# A nanobody against the sulfurtransferase subunit TusB

The starting design is a 112-residue nanobody (VHH) that sits on a mostly helical face of TusB, a sulfurtransferase complex subunit from Oceanospirillaceae. All structures and binding outcomes here are computed predictions, not laboratory measurements.

Target sequence: MSNETLHILSKGPGSADLFSKCLMTLNENDHLLLIEDGVYWATKGVAEALDSIPCSVSLLKADLEARGVSNTLGNVVDDNEFVNLTANYKRSISWF

Starting nanobody: EVQLVESGGGLVQAGGSLRLSCVASGILNPNVSSAWYRQPPGNERDWVATIYQDQTRYADSVKGRFTVSRDNAKNTLYLQMNSLEPEDTATYYCWDLYYIIWGQGTLVTVSS

A model of the two together, with the target as the first chain:
């Protein structure tokens, strides 16, 4: 098993169709990183959507803080850890 | 005020089958996922299965035994449950991401 694809999702629950497409593209060797409005997926009422994700989920700390999102179901990563994720996966796909 | 109403739960012997239905009072958007969850007695709600268009995804504990499907003409989501085990005992809920709503739940009891 190797680190295949880093998926970066920047849209929140208002774009549920984008999230649904992203979800079905994810594989167990991938990683989902929520940035910008994407961190709103960790909020009460919608966070259950993350339960079906077959791989690790991370949320960018700066975007959580900027939006006041305090409850996370994933791993919180800072800017340095974000750079490490991009370096450690064979490719990245942005969902915007 | 779209509502989801589950039905088809009941008492079944281990090894048996049940088919759950979830009827929506509004149009289910096929381009947004719908899902089944379950809550075993005294435990947290666990994800079971998700459907998006013709694509499906299942929790490891139910793969090969459960099948999620959808009838768009009837605004109905189904869960076919085969080879039931006592560990499948739970209240089953449907969830729709487009409306961000839960159903009221239907109880499934699997006896040994």
């Amino acid at each position: 098993m190797s680190n295949e694809t880093l998926h970066i999702l920047s849209k929140g629950p208002g774009s549920a169709d984008l999230f649904s497409k992203c979800l079905m593209t994810l594989n167990e060797n991938d990683h989902l990183l929520l940035i910008e409005d994407g961190v709103y997926w960790a909020t009460k009422g919608v966070a259950e959507a993350l339960d079906s994700i077959p791989c690790s989920v991370s949320l960018l700390k700066a975007d959580l803080e900027a939006r006041g999102v305090s409850n996370t179901l994933g791993n919180v990563v800072d800017d340095n850890e974000f750079v490490n994720l991009t370096a450690n996966y064979k490719r990245s796909i942005s969902w915007f | 005020e779209v509502q989801l109403v589950e039905s088809g739960g009941g008492l079944v012997q281990a090894g048996g089958s049940l088919r759950l239905s979830c009827v929506a009072s509004g149009i289910l958007n096929p381009n947004v996922s719908s899902a089944w969850y379950r809550q075993p007695p005294g435990n947290e709600r666990d994800w079971v299965a998700t459907i998006y268009q013709d694509q499906t995804r299942y929790a490891d504990s139910v793969k090969g035994r459960f099948t999620v499907s959808r009838d768009n003409a009837k605004n109905t989501l189904y869960l076919q449950m085969n080879s039931l085990e006592p560990e499948d005992t739970a209240t089953y809920y449907c969830w729709d991401l487009y409306y961000i709503i839960w159903g009221q739940g239907t109880l499934v009891t699997v006896s040994s």

Numbering runs sequentially along each chain, not by an antibody scheme. CDR1 and CDR2 lie along the target's Ala16 to Leu26, with the binder's Arg57 also reaching target Pro54. From CDR3, Leu97 meets a hydrophobic patch of the target, and Ile100 rests on target Val46. The framework contributes Tyr37, Trp47 and Trp102, which cover the target's Glu48, Asp51 and Ser52.

Each variant is compared with its parent, the best design up to that point.

## The CDR loops on the target's helices

Asn31Ile changes a CDR1 residue that only grazes the target's Asp17 and Ser20. Predicted affinity falls sharply, and the parent stays. The variant cannot be placed on the target with confidence. Such light contacts do not explain the loss, though asparagine may help shape the loop.

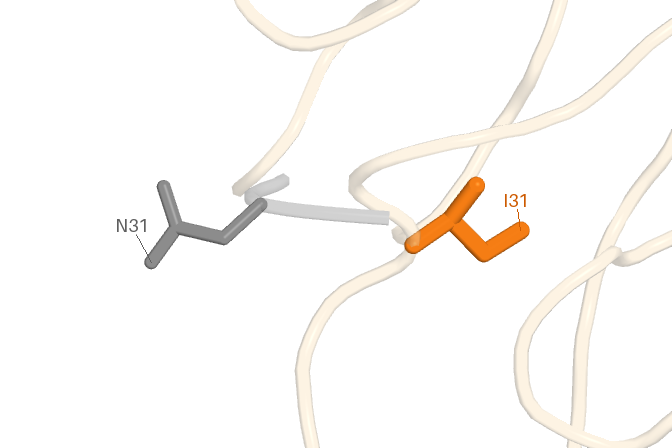
Asn31Ile laid onto the parent's pose, with the old side chain gray and the new one orange; target residues, blue in these close-ups, are too distant to be drawn here. Each close-up shows one of several predicted models, with close polar atoms joined by dashes; the text follows the consensus of the predictions, so the two can differ.

Ile51Thr alters a CDR2 residue with no steady hold on the target. Predicted affinity rises, and this variant becomes the parent. The threonine just brushes target Met24, while the binder loses Ser33's side-chain hydrogen bond to target Ser20 and Leu97's contact with target Phe19. The contacts do not account for the gain, which may come from how CDR2 sits.

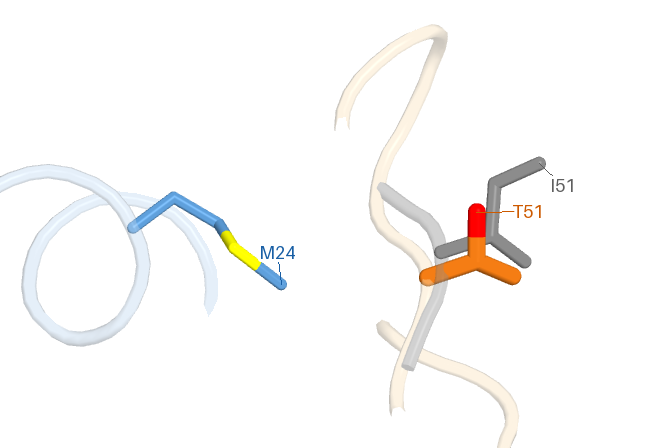
Ile51Thr beside target Met24.

In CDR3, Leu97Phe replaces a side chain lying against the target's Ala16, Trp41 and Ala49. The result is a large fall in predicted affinity, so leucine is kept. No reliable binding pose emerges. Phenylalanine is hydrophobic too, but its rigid ring is probably too bulky for this recess.

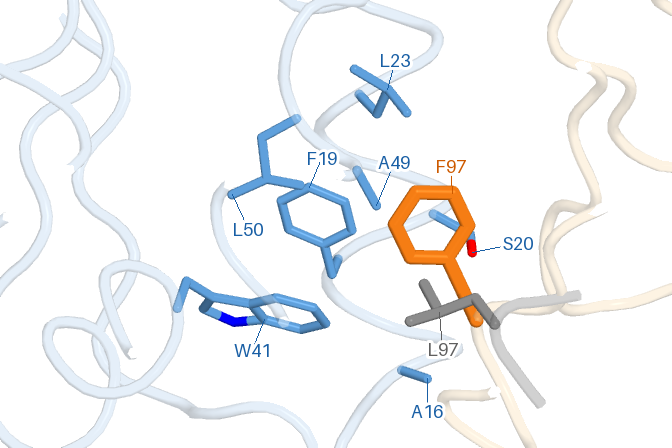
Leu97Phe among target Ala16, Phe19, Ser20, Leu23, Trp41, Ala49 and Leu50.

Arg57Tyr swaps out the CDR2 arginine that hydrogen-bonds to the backbone of target Leu23 and Leu26 and leans on target Pro54. Predicted affinity falls steeply, and the mutation is dropped. The complex is left uncertain. Arginine can offer several hydrogen bonds to backbone carbonyls at the end of a helix, which a single tyrosine hydroxyl is unlikely to match.

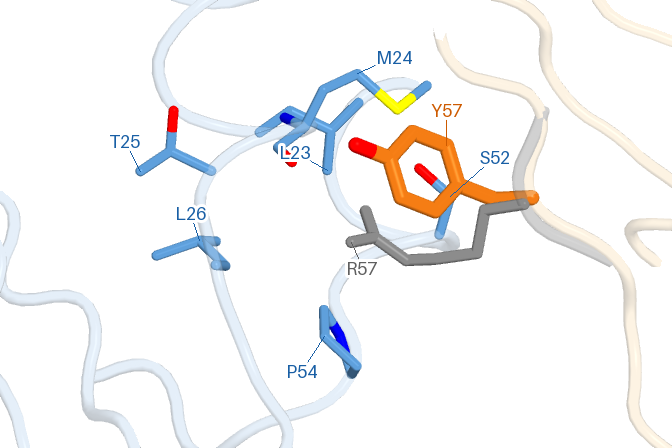
Arg57Tyr on the parent's pose, near target Leu23, Met24, Thr25, Leu26, Ser52 and Pro54.

Leu97Ile puts an isomer in place of the leucine that touches target Ala16, Trp41 and Ala49. Predicted affinity falls a long way, and the parent stands. The variant finds no dependable position. Since size and hydrophobicity hardly change, shape is the likely cause: isoleucine branches closer to the backbone.

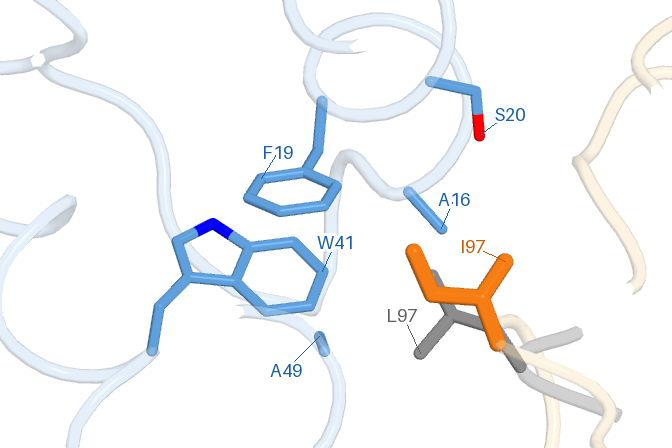
Leu97Ile with target Ala16, Phe19, Ser20, Trp41 and Ala49.

## CDR2 and CDR1 around target Ser20 and Met24

Tyr52Ala removes a CDR2 ring that spreads over the target's Ser20, Lys21 and Met24. Predicted affinity rises, and the mutation joins Ile51Thr in the parent. Of those residues, alanine touches only Met24, but its neighbors gain contacts. The binder's Asn29 hydrogen-bonds to target Asp17, Ser33 regains its bond to target Ser20, and Gln53 meets target Lys21. The ring may have been holding both loops off the helix.

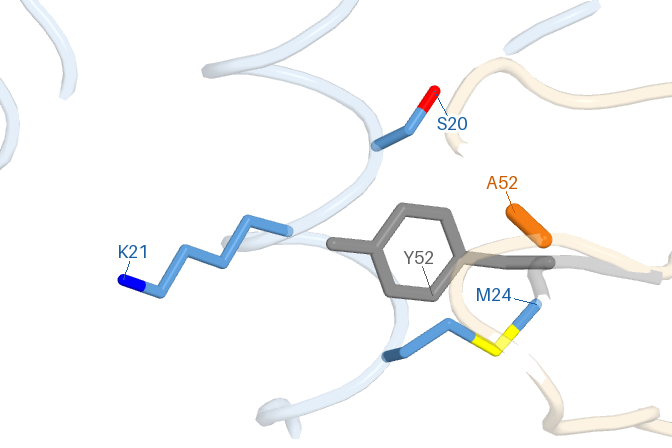
Tyr52Ala facing target Ser20, Lys21 and Met24.

Thr50Tyr enlarges a CDR2 residue that rests on the target's Ser52. Here predicted affinity falls heavily, and threonine stays. The model gives no trustworthy arrangement of the two chains, plausibly because the gap cannot hold an aromatic ring.

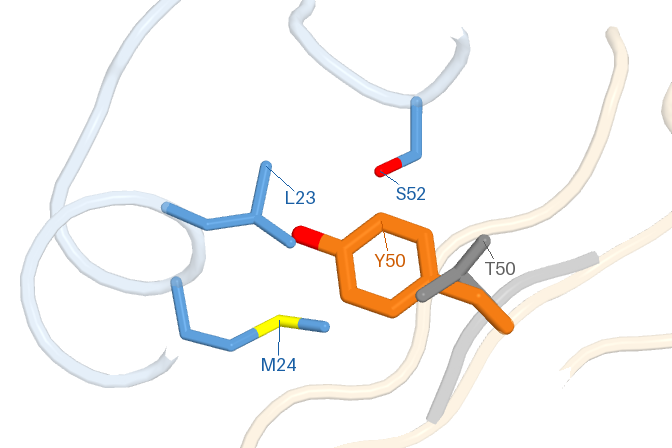
Thr50Tyr on the parent's pose, near target Leu23, Met24 and Ser52.

Ala52Ser adds a hydroxyl to the binder's alanine, which contacts target Met24. Predicted affinity falls, so alanine remains. Serine still reaches Met24, but the variant lacks the bond from Asn29 to target Asp17 and the contact of Leu97 with target Phe19. Taken with the tyrosine result, this suggests that the position suits a side chain both small and nonpolar.

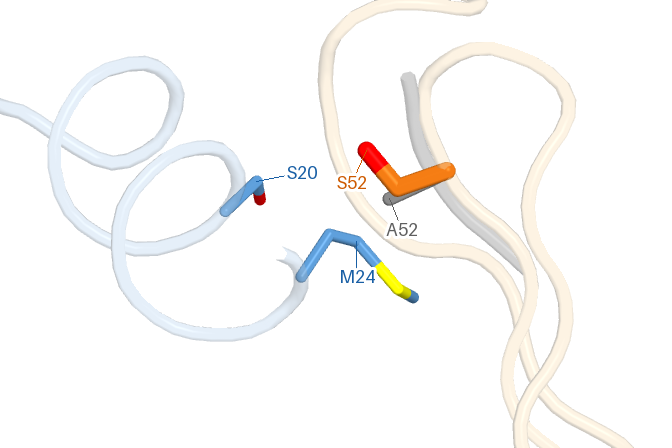
Ala52Ser beside target Ser20 and Met24.

Val32Ser changes the CDR1 residue nestled against target Ala16 and Asp17. A large fall in predicted affinity follows, and the parent is unchanged. The variant's placement is unreliable. Serine is smaller and polar, so it probably fails to cover the nonpolar surface that valine buries.

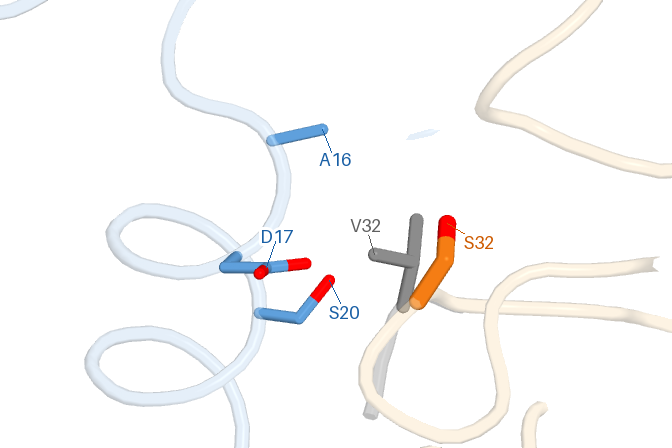
Val32Ser on the parent's pose, with target Ala16, Asp17 and Ser20.

Next door, Ser33Ile replaces a residue that hydrogen-bonds to target Ser20 through both backbone and side chain. Predicted affinity rises, and the mutation is carried forward. Isoleucine keeps the backbone bond and fits against target Ser20, Leu23 and Ala49. The binder's Arg57 adds a bond to the backbone of target Met24, and Leu97 trades target Ala49 for Val46. Filling the hydrophobic space between the helices appears to be worth more than the hydroxyl's hydrogen bond.

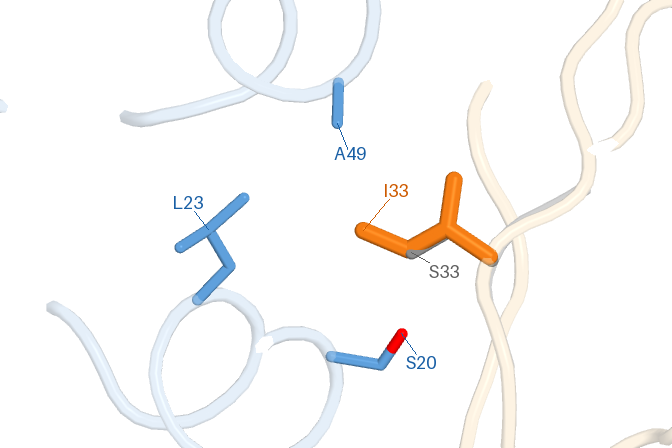
Ser33Ile with target Ser20, Leu23 and Ala49.

Thr50Ile exchanges the threonine on target Ser52 for a somewhat larger, nonpolar residue. Predicted affinity falls sharply, and the parent is retained. Isoleucine touches target Met24 as well as Ser52, but the binder's Arg57 loses its bond to the Met24 backbone. As with tyrosine, extra bulk may crowd the site, and the missing hydroxyl could also matter.

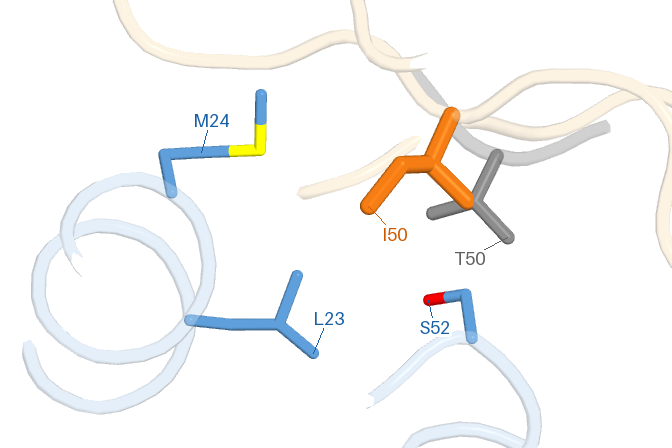
Thr50Ile among target Leu23, Met24 and Ser52.

Arg57Ile replaces an arginine that now bonds to the backbone of target Leu23, Met24 and Leu26 and lies against Met24 and Pro54. Predicted affinity falls far below the parent's, so arginine stays. No convincing complex is found. Isoleucine's side chain cannot hydrogen-bond, which agrees with the tyrosine result: nonpolar contact seems a poor substitute for these backbone bonds.

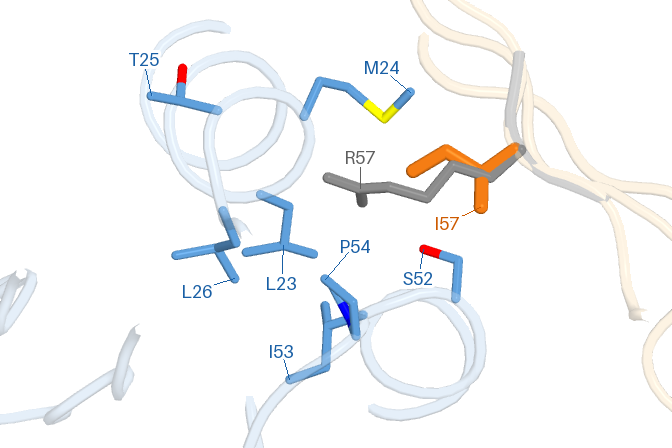
Arg57Ile on the parent's pose, near target Leu23 to Leu26 and Ser52 to Pro54.

## CDR3 and CDR2 across the two helices

Trp95Arg changes a CDR3 residue whose ring lies on target Glu48 and Ala49. Predicted affinity falls steeply, and the mutation is discarded. The pose becomes uncertain. Arginine might in principle pair with the glutamate, but a flexible, charged chain probably cannot replace the broad, flat indole.

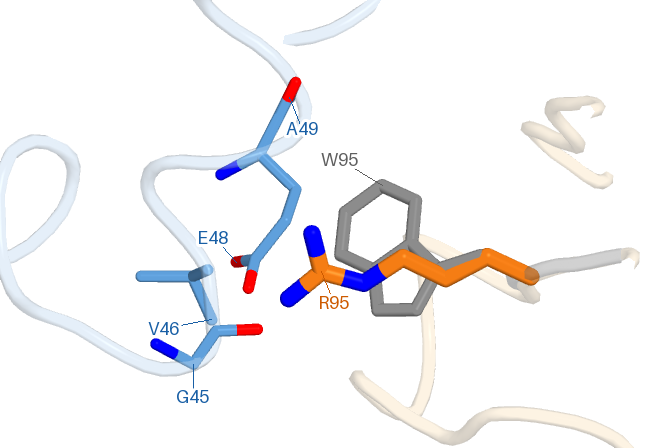
Trp95Arg on the parent's pose, with target Gly45, Val46, Glu48 and Ala49.

Trp95Leu puts an aliphatic side chain in place of the same ring on target Glu48 and Ala49. The fall in predicted affinity is large, and tryptophan is kept. This variant also lacks a credible pose. Hydrophobicity alone seems insufficient, and both substitutions point to the ring's size and shape.

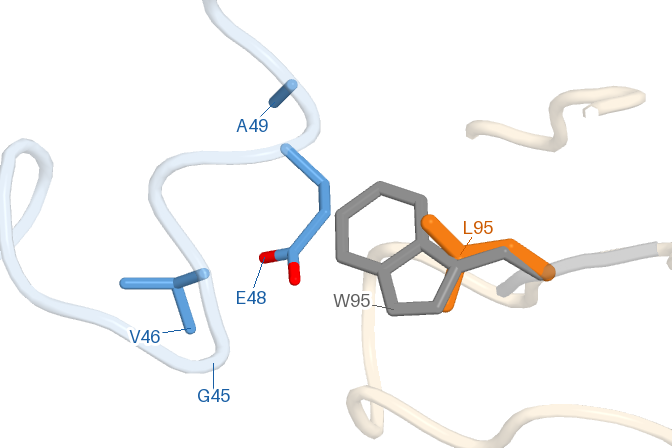
Trp95Leu on the parent's pose, with target Gly45, Val46, Glu48 and Ala49.

Back in CDR2, Thr50Arg brings a long, charged side chain to the position touching target Ser52. Predicted affinity falls greatly, leaving the parent in place. The new arginine contacts target Met24 and Ile53 and bonds to the backbone of target Asp51. However, Arg57 loses its bond to target Leu23 and its contact with Pro54, and Leu97 leaves target Val46. All three replacements for threonine are larger, so crowding is a plausible common cause.

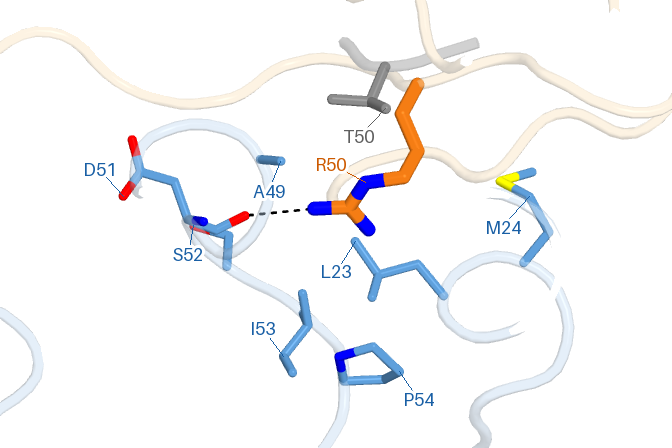
Thr50Arg among target Leu23, Met24, Ala49 and Asp51 to Pro54.

Gln53Gly strips away the CDR2 side chain that touches target Lys21. Predicted affinity is about the same, and the parent keeps its glutamine. Glycine makes no lasting contact, which suggests that the contact with the lysine contributes little.

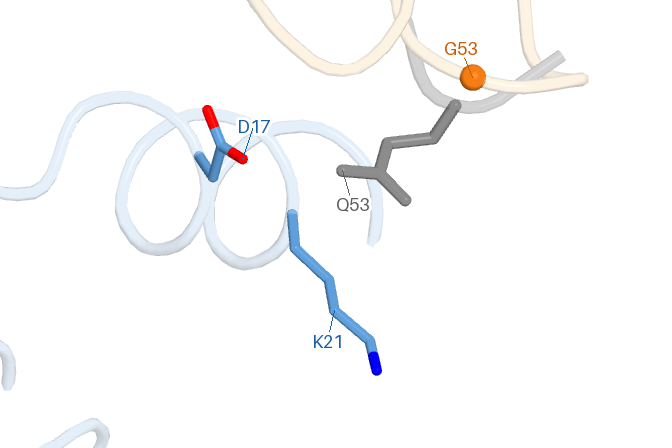
Gln53Gly near target Asp17 and Lys21.

Leu97Phe returns on the current parent, where the leucine touches target Phe19, Trp41 and Val46. Predicted affinity falls sharply, and leucine stays. The binder again has no well-supported position, so the intervening mutations do not appear to have made room for a ring.

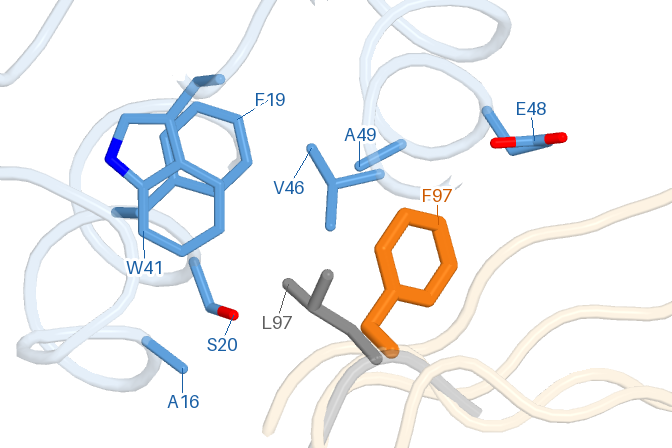
Leu97Phe on the parent's pose, among target Ala16, Phe19, Ser20, Trp41, Val46, Glu48 and Ala49.

## The interface as a whole

The best design is Ser33Ile + Ile51Thr + Tyr52Ala. Its predicted affinity is far above that of the starting design, and its interface is modelled with confidence.

Final nanobody: EVQLVESGGGLVQAGGSLRLSCVASGILNPNVISAWYRQPPGNERDWVATTAQDQTRYADSVKGRFTVSRDNAKNTLYLQMNSLEPEDTATYYCWDLYYIIWGQGTLVTVSS

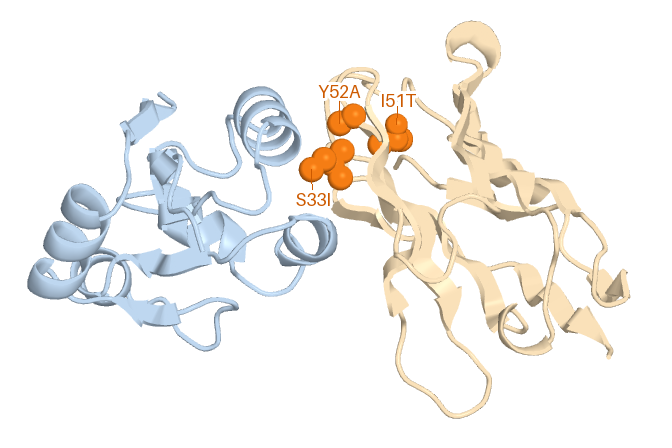
The final complex, with the target pale blue, the binder pale orange and the side chains that differ from the start as orange spheres.

The predictions favor a closely fitted hydrophobic center. This consists of the binder's Val32 on target Ala16 and Asp17, Ile33 against target Leu23 and Ala49, Trp95 over target Glu48 and Ala49, and Leu97 on target Phe19, Trp41 and Val46. Beside it, Arg57 supplies hydrogen bonds to the target backbone around Leu23 to Leu26. The framework's Tyr37, Trp47 and Trp102 cover target Glu48, Asp51 and Ser52, although no variant tests them.

In CDR2, the predictions favor compact side chains: threonine at binder positions 50 and 51, and a small, nonpolar alanine at 52. The side chain at 53 seems dispensable, while Asn31 in CDR1 is worth keeping despite its light contact. They argue against extra bulk at 50, a ring or a hydroxyl at 52, a small polar residue at 32, a ring or an early branch at 97, and giving up either Arg57 or Trp95.